# Reshaping a minibinder for a RimJ/RimL acetyltransferase

The target is a RimJ/RimL family protein N-acetyltransferase from Undibacterium.

Target sequence: MQIKNSLEISHKDVSLRNIRRSDAQAWYDYLKNPDVIRHTSWNLHNAEDLLAQFSLYESDEMNSPIRLAIVSKEHDSLIGTVGFHTISDINRSAELAYDLAPEYWGKGVMQPAALALCDWGFRQAGYNRIQATVLETNSHSIQLLERMGFEREGYLRAFRMVRGTPGNFWMYACLHPDIA

Starting binder: SEEEGIMYMATFVMRNKDQFDPEDIEELKKLLERYKKAGKGSEEGKEIQRQLKKLLLGMMKGYLAMVNQ

The two are predicted to dock like this:
């Protein structure tokens, strides 16, 4: 699903837009890095594996996932993504997912991007709840979610397979201000 | 193009069959075979293409919800 209006963020070096098929190679180029992929359960062999997802991002069907490109203003290139999947219209809920190229870690990029998308999710998409599941060893993601005001709700033992081994995850959530 | 999107999805699904419902895999194989025989420019081919897109979008949505980021 495409977001029709630009989301503005308070970071001078980056902007947000809907992801495009032309972003697939730049996205793959950092996702293939073992330090990045180790925190995901993605099985990627090439950029074409990412292209398989773009029909979902281009779809107008109900509950289709959303993915925004985080774009470097200097290079006019994708450096990260932020989006929603596991969207439930009837439950008014979504799951937040994000990734960022390692050269942009620790530079205050992801927090303003994710907060802008979450604000859109609550105010425009009508979500009651935005959740995130984080591999227990992903300390950077845990710290980000806590700084964003997400609350830890539970420990999910053997929640998902991670490269052939069951992984343990934390459940985090943020509620619409009117419900919290 | 729409056909390119369908082929990217089909290629990914067929390489990762163990991540998908076996009944959906069988339906996908049948639709792909019918599509090849009907030819993409025919009225039957256009209808099969619509059915392929619907099936593959559903399969990919389920896959994306199952993986972490």
């Amino acid at each position: 699903m495409q977001i029709k209006n630009s989301l503005e963020i308070s970071h001078k070096d980056v902007s947000l837009r809907n992801i495009r098929r032309s972003d697939a190679q730049a996205w793959y180029d950092y996702l293939k890095n073992p330090d990045v992929i180790r925190h995901t359960s993605w099985n990627l062999h090439n950029a074409e594996d990412l292209l398989a997802q773009f029909s979902l991002y281009e779809s107008d069907e109900m509950n289709s996932p959303i993915r925004l490109a985080i774009v470097s203003k200097e290079h006019d290139s994708l450096i990260g993504t932020v989006g929603f999947h596991t969207i439930s219209d009837i439950n008014r809920s979504a799951e937040l997912a994000y990734d960022l190229a390692p050269e942009y870690w620790g530079k205050g990029v992801m927090q303003p991007a994710a907060l802008a998308l979450c604000d859109w999710g609550f105010r425009q998409a009508g979500y009651n709840r935005i959740q995130a599941t984080v591999l227990e060893t992903n300390s950077h993601s845990i710290q980000l979610l806590e700084r964003m005001g997400f609350e830890r709700e539970g420990y999910l033992r053997a929640f998902r397979m991670v490269r052939g081994t069951p992984g343990n995850f934390w459940m985090y959530a943020c509620l619409h201000p009117d419900i919290a | 193009s729409e056909e390119e999107g369908i082929m990217y999805m089909a290629t990914f699904v067929m390489r990762n069959k163990d991540q998908f419902d076996p009944e959906d895999i069988e339906e996908l194989k049948k639709l792909l075979e019918r599509y090849k025989k009907a030819g993409k420019g025919s009225e039957e081919g256009k209808e099969i293409q619509r059915q392929l897109k619907k099936l593959l979008l559903g399969m990919m949505k389920g896959y994306l919800a199952m993986v972490n980021q």

All structures and binding effects here are computed rather than measured, so they may be mistaken.

## The binder's helices and tail

Assume p.Phe12His + p.Arg15Lys + p.Lys61Glu + p.Asn68Asp enter the starting binder, our first parent sequence. Is binding predicted to drop? Yes, steeply. In the binder's first helix, positions 12 and 15 both let go of target Asp49. Position 61 loses its hydrogen bond to target Met62, and tail residue 68 trades bonds with target His39 and Ser41 for a salt bridge to target Arg67. The losses probably outweigh that new pairing.

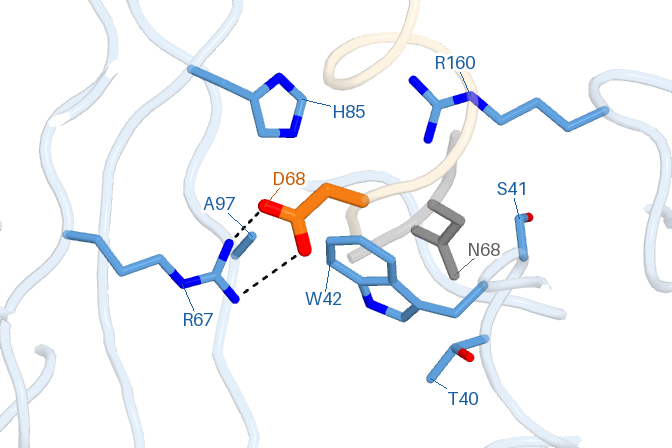
The p.Asn68Asp replacement, old side chain gray and new orange, with target residues including Ser41, Arg67 and His85 in blue. Throughout, dashed lines are the polar contacts of just the one model drawn; the text follows the consensus of the predictions, so the two can differ.

How would p.Tyr8Phe + p.Phe12Asn + p.Leu64Trp + p.Val67Thr change engagement with the target? It is predicted to weaken greatly. The parent's Tyr8, Phe12 and Leu64 rest against target Leu51, Ala52 and Leu56, respectively. This candidate cannot be placed reliably, so there are no new contacts to explain the decline.

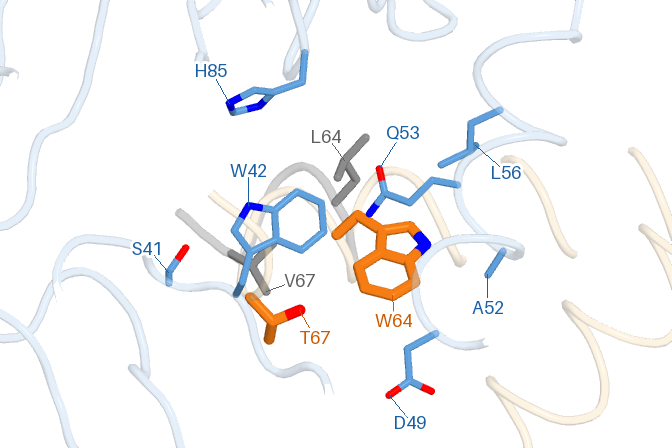
The p.Leu64Trp + p.Val67Thr replacements with target Ser41, Trp42, Gln53 and Leu56.

Does p.Leu64Tyr hold the target more tightly? Seemingly not; its predicted grip loosens sharply. Leu64, in the binder's third helix, touches target Leu56 and Pro65. Tyrosine keeps both, reaches target Gln53 and His85, and hydrogen-bonds to target Tyr57 and Arg67. Accommodating a larger, more polar side chain may cost more than the extra contacts repay.

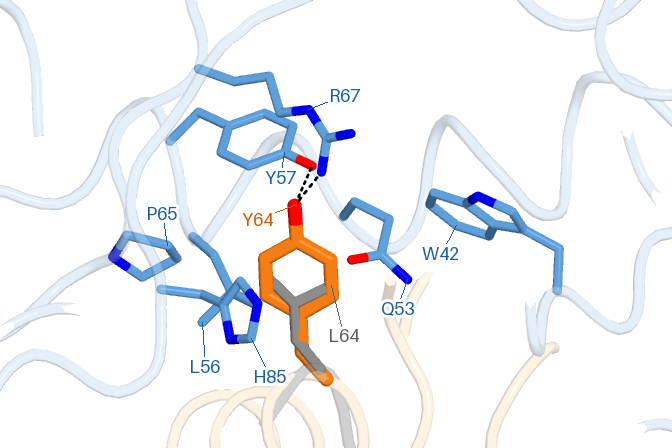
The p.Leu64Tyr replacement with target Leu56, Tyr57, Pro65 and Arg67.

Is p.Tyr8Trp + p.Val67Tyr predicted to improve on the parent sequence? No, it is a step backward. Tryptophan meets the same target residues as tyrosine, Glu48 and Leu51. Binder position 67 goes from grazing the surface to leaning on target Ser41 and Asn43. These contacts do not explain the setback.

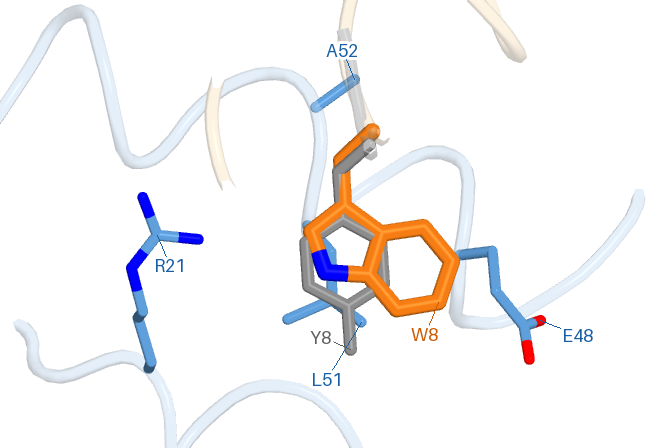
The p.Tyr8Trp replacement with target Glu48 and Leu51.

After p.Phe12Tyr + p.Met60Gln, does predicted binding go down? Yes, a long way, and no dependable bound arrangement emerges. The parent's Met60 covers target Ala52 and Leu56. Polar glutamine may suit that greasy patch poorly, though it is not tested alone.

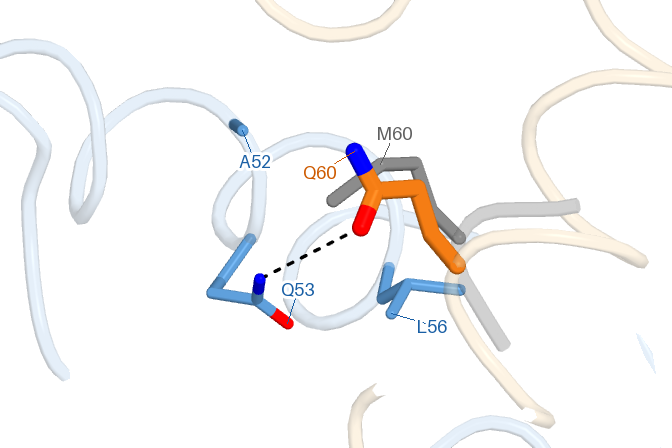
The p.Met60Gln replacement with target Ala52, Gln53 and Leu56.

Suppose the candidate is p.Phe12Tyr + p.Val67Ala. Is binding expected to fall? Yes, it is. Tyrosine keeps phenylalanine's contacts with target Asp49 and Ala52 and adds a hydrogen bond to the backbone of target Asn43. Binder Ala67 gains a backbone bond to target Ser41. Such bonds compete with water, so they may bring little net benefit.

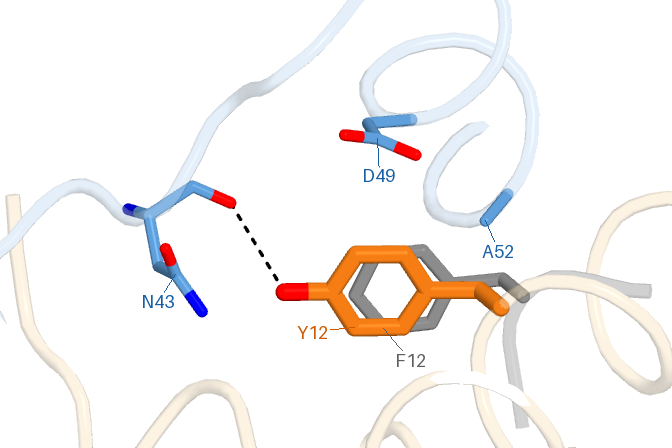
The p.Phe12Tyr replacement with target Asn43, Asp49 and Ala52.

## Around the third helix and its neighbors

What would p.Ala65Ser do to engagement? It is predicted to strengthen it, and this candidate becomes the parent sequence. Near the end of the third helix, alanine simply touches target Thr86. Serine adds a hydroxyl that hydrogen-bonds to it, while the backbone bond to target Arg160 survives. Matching a polar partner with little added bulk probably explains the gain.

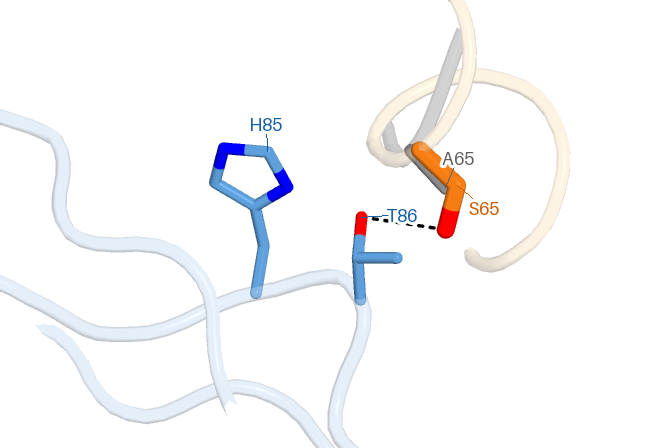
The p.Ala65Ser replacement with target His85 and Thr86.

Does p.Tyr8Arg + p.Asn68Pro tighten the hold? Apparently not; the modelled grip loosens. Binder Arg8 forms a salt bridge with target Glu48 but approaches the similarly charged target Arg21. Proline, lacking both asparagine's amide and a backbone NH, touches target Thr40 and forfeits the bonds to target His39 and Ser41. Either replacement could be responsible.

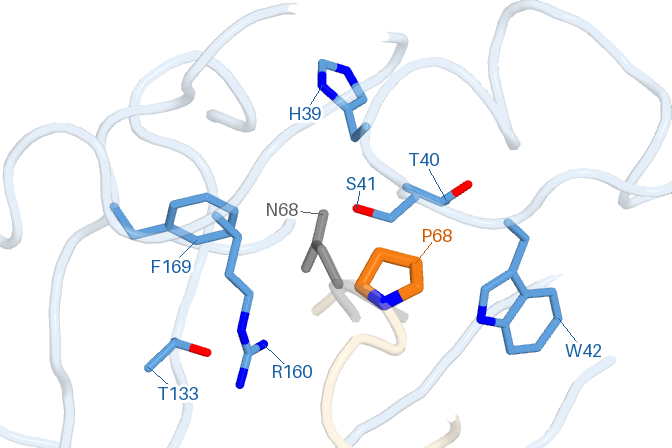
The p.Asn68Pro replacement with target His39, Thr40 and Ser41.

Would p.Leu57Tyr + p.Val67Ile be an improvement? No, it is predicted to be worse. Binder position 57 keeps target Leu56 but exchanges target Ser55 for Ser59 and Glu61, while position 67 shifts from target Ser41 to Trp42. The ring may fit less comfortably than leucine, but the two effects cannot be separated.

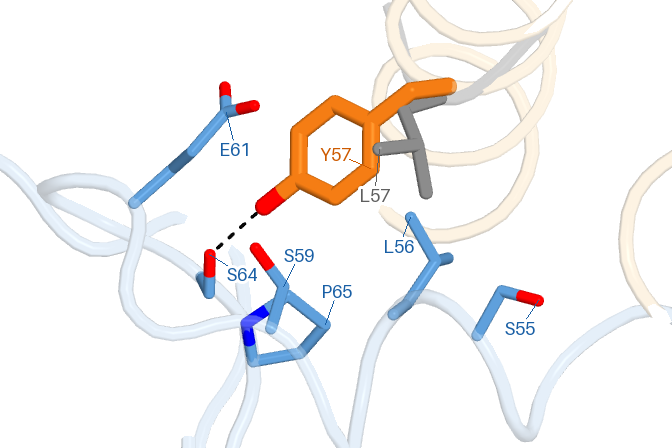
The p.Leu57Tyr replacement with target Ser55, Leu56, Ser59 and Glu61.

With p.Arg15Asp + p.Leu57Glu + p.Val67Thr + p.Gln69Glu, does binding decline? Yes, the predicted decline is large. The salt bridge to target Asp49 disappears, as does the hydrogen bond to target Thr86. Binder Glu57 and Glu69 land near target Glu61 and Asp99, respectively. Repulsion between acids is a likely contributor, even though binder Lys61 gains a salt bridge.

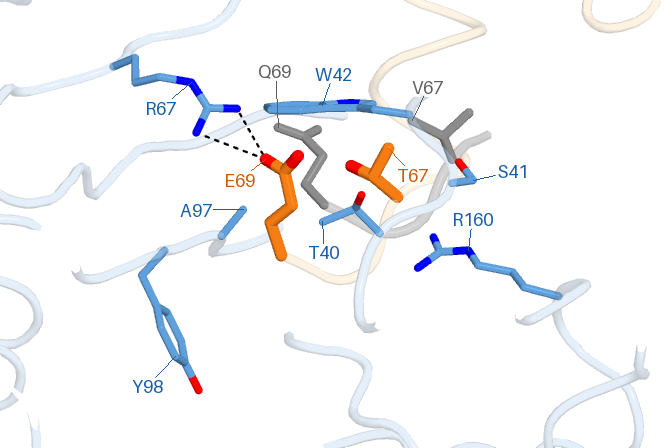
The p.Gln69Glu + p.Val67Thr replacements with target Thr40, Trp42, Tyr98 and Arg160.

Assume p.Leu57Met + p.Met66Arg are introduced. Is binding predicted to drop? No, it is predicted to rise, and both join the parent sequence. Flexible methionine preserves leucine's contacts with target Ser55 and Leu56, and binder Leu64 picks up target Pro65. However, binder positions 66 and 61 lose hydrogen bonds to target Arg160 and Met62, respectively. The contacts leave the source of the gain unclear.

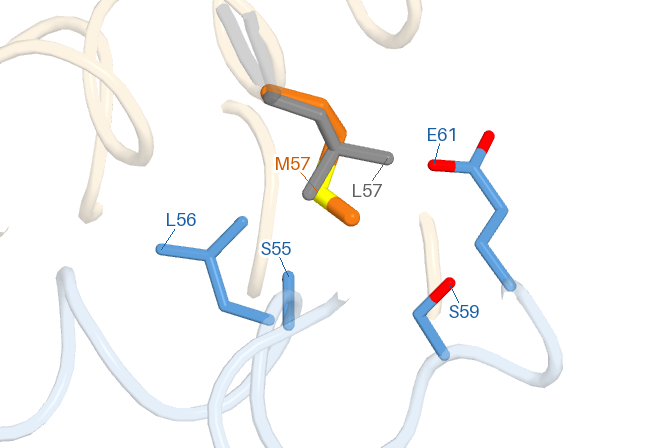
The p.Leu57Met replacement with target Ser55 and Leu56.

## The target's Asp49 and the wider binding face

How would p.Glu4Gly + p.Tyr8Leu + p.Arg15Lys + p.Leu64Val affect engagement? It is expected to weaken. Binder Gly4 loses a glancing contact with target Arg21, and Leu8 only brushes target Leu51, where tyrosine sits firmly. Lys15 keeps the salt bridge, while Val64 trades target Pro65 for His85. Binder Asn68 also leaves target His39 and Ser41 for other partners. Looser packing and a shifted tail may both matter.

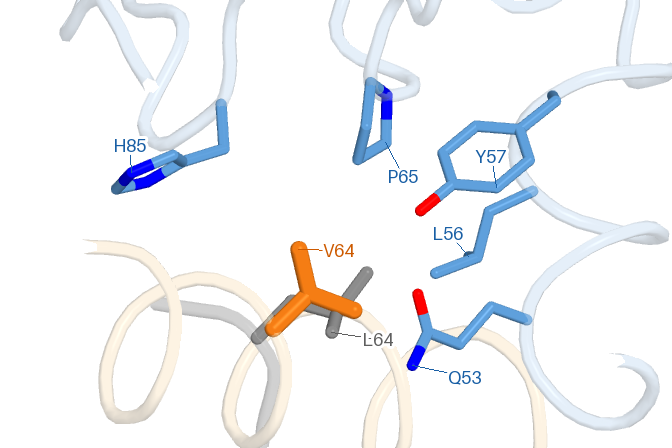
The p.Leu64Val replacement with target Gln53, Leu56, Pro65 and His85.

Does p.Arg15Lys alone hold on more tightly? Seemingly not; its predicted grip stays similar, and the parent sequence stands. Lysine pairs with target Asp49 just as arginine does, suggesting that positive charge matters more here than side-chain shape.

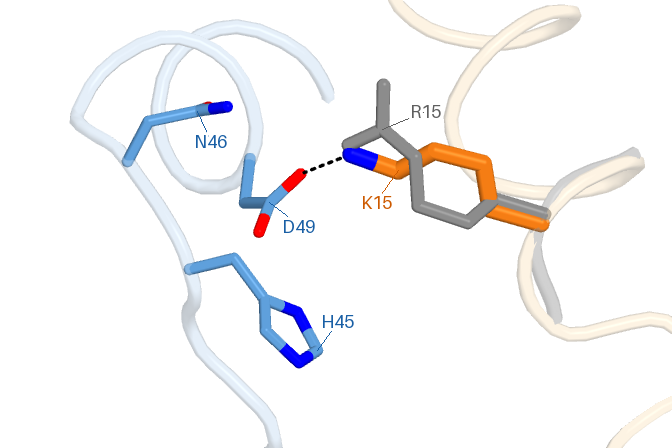
The p.Arg15Lys replacement with target His45, Asn46 and Asp49.

Is p.Tyr63Phe predicted to beat the parent sequence? No, they are roughly equal, so it is not kept. Removing the hydroxyl ends a faint contact with target Asn43, while binder Gln69 gains a hydrogen bond to target His85. This third-helix hydroxyl appears dispensable.

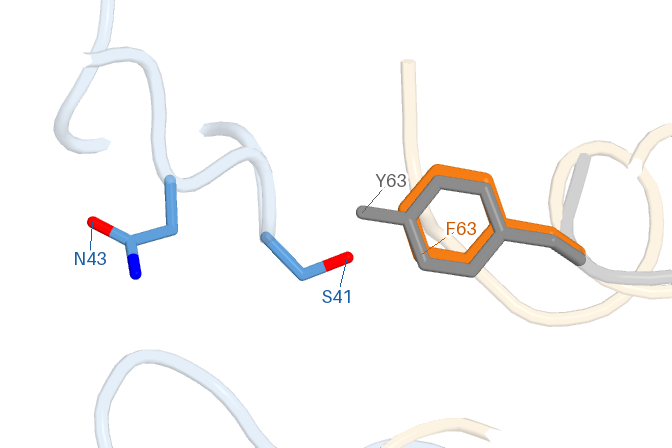
The p.Tyr63Phe replacement with target Ser41 and Asn43.

After p.Arg15Lys + p.Ile25Val + p.Gly58Pro + p.Val67Ile, does predicted binding go down? No, it goes up, and all four enter the parent sequence. Binder Ile67 spans target Ser41 and Trp42, where valine rests only on Ser41. Binder Lys15 retains the salt bridge, Val25 and Pro58 make no lasting target contact, and Ser1 gains a backbone bond to target Arg21. Isoleucine's extra reach may help, but it also appears in an earlier losing candidate and cannot take sole credit.

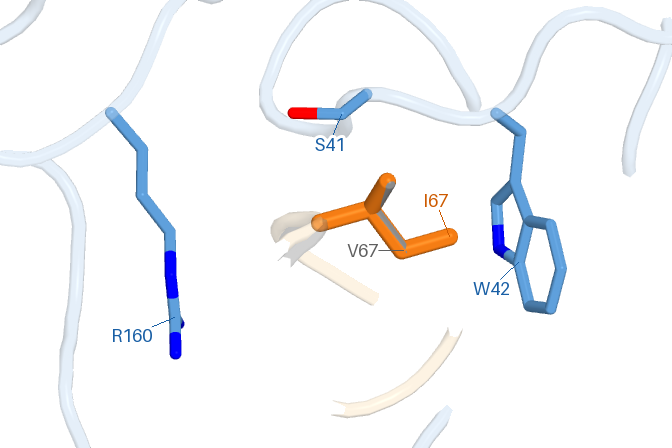
The p.Val67Ile replacement with target Ser41, Trp42 and Arg160.

Suppose p.Phe12Leu + p.Met57Phe are introduced. Is binding predicted to drop? Yes, severely. Binder Leu12 keeps target Ala52 but loses Asp49, while Phe57 extends to target Ser59 and Glu61. Binder Leu64 also comes away from target Leu56. Shrinking one side chain while enlarging another may disturb how the helices sit.

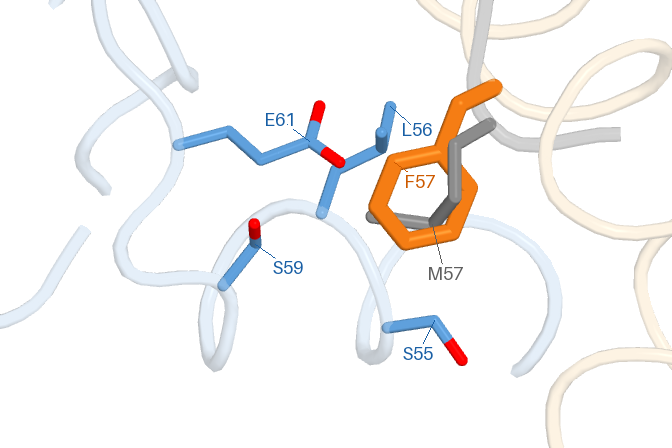
The p.Met57Phe replacement with target Ser55, Leu56, Ser59 and Glu61.

## The whole interface

The best design carries p.Arg15Lys + p.Ile25Val + p.Leu57Met + p.Gly58Pro + p.Ala65Ser + p.Met66Arg + p.Val67Ile. It is predicted to be far better than the start, with a confidently modelled interface.

Final binder: SEEEGIMYMATFVMKNKDQFDPEDVEELKKLLERYKKAGKGSEEGKEIQRQLKKLLMPMMKGYLSRINQ

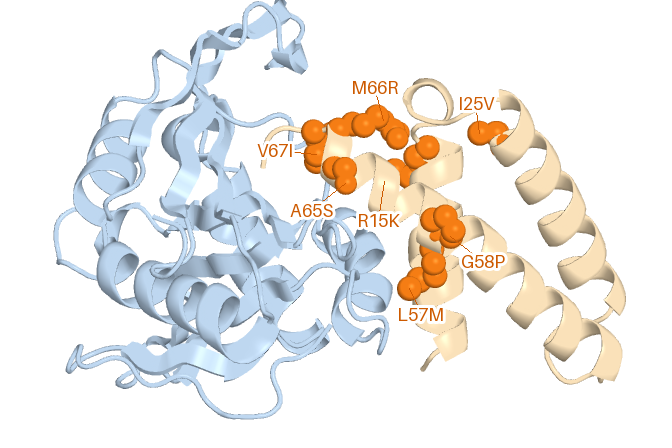
The final complex, target pale blue and binder pale orange, with side chains that differ from the start as orange spheres.

The predictions favor aromatic Tyr8 and Phe12 on the binder, facing the target helix from Glu48 to Ala52, and nonaromatic, hydrophobic Met57, Met60 and Leu64 around target Leu56. Of these binder positions, only 64 is tested alone.

They also favor lysine or arginine at binder position 15 for target Asp49, and a small hydroxyl at 65 for target Thr86. In the preferred tail, Asn68 hydrogen-bonds to target His39 and Ser41, while Ile67 and Gln69 lie against target Trp42.

The predictions discourage rings at binder positions 57 and 64, acids facing the target's acids, and combinations that replace Phe12 or break Asn68's bonds. Extra contacts alone do not signal a better fit.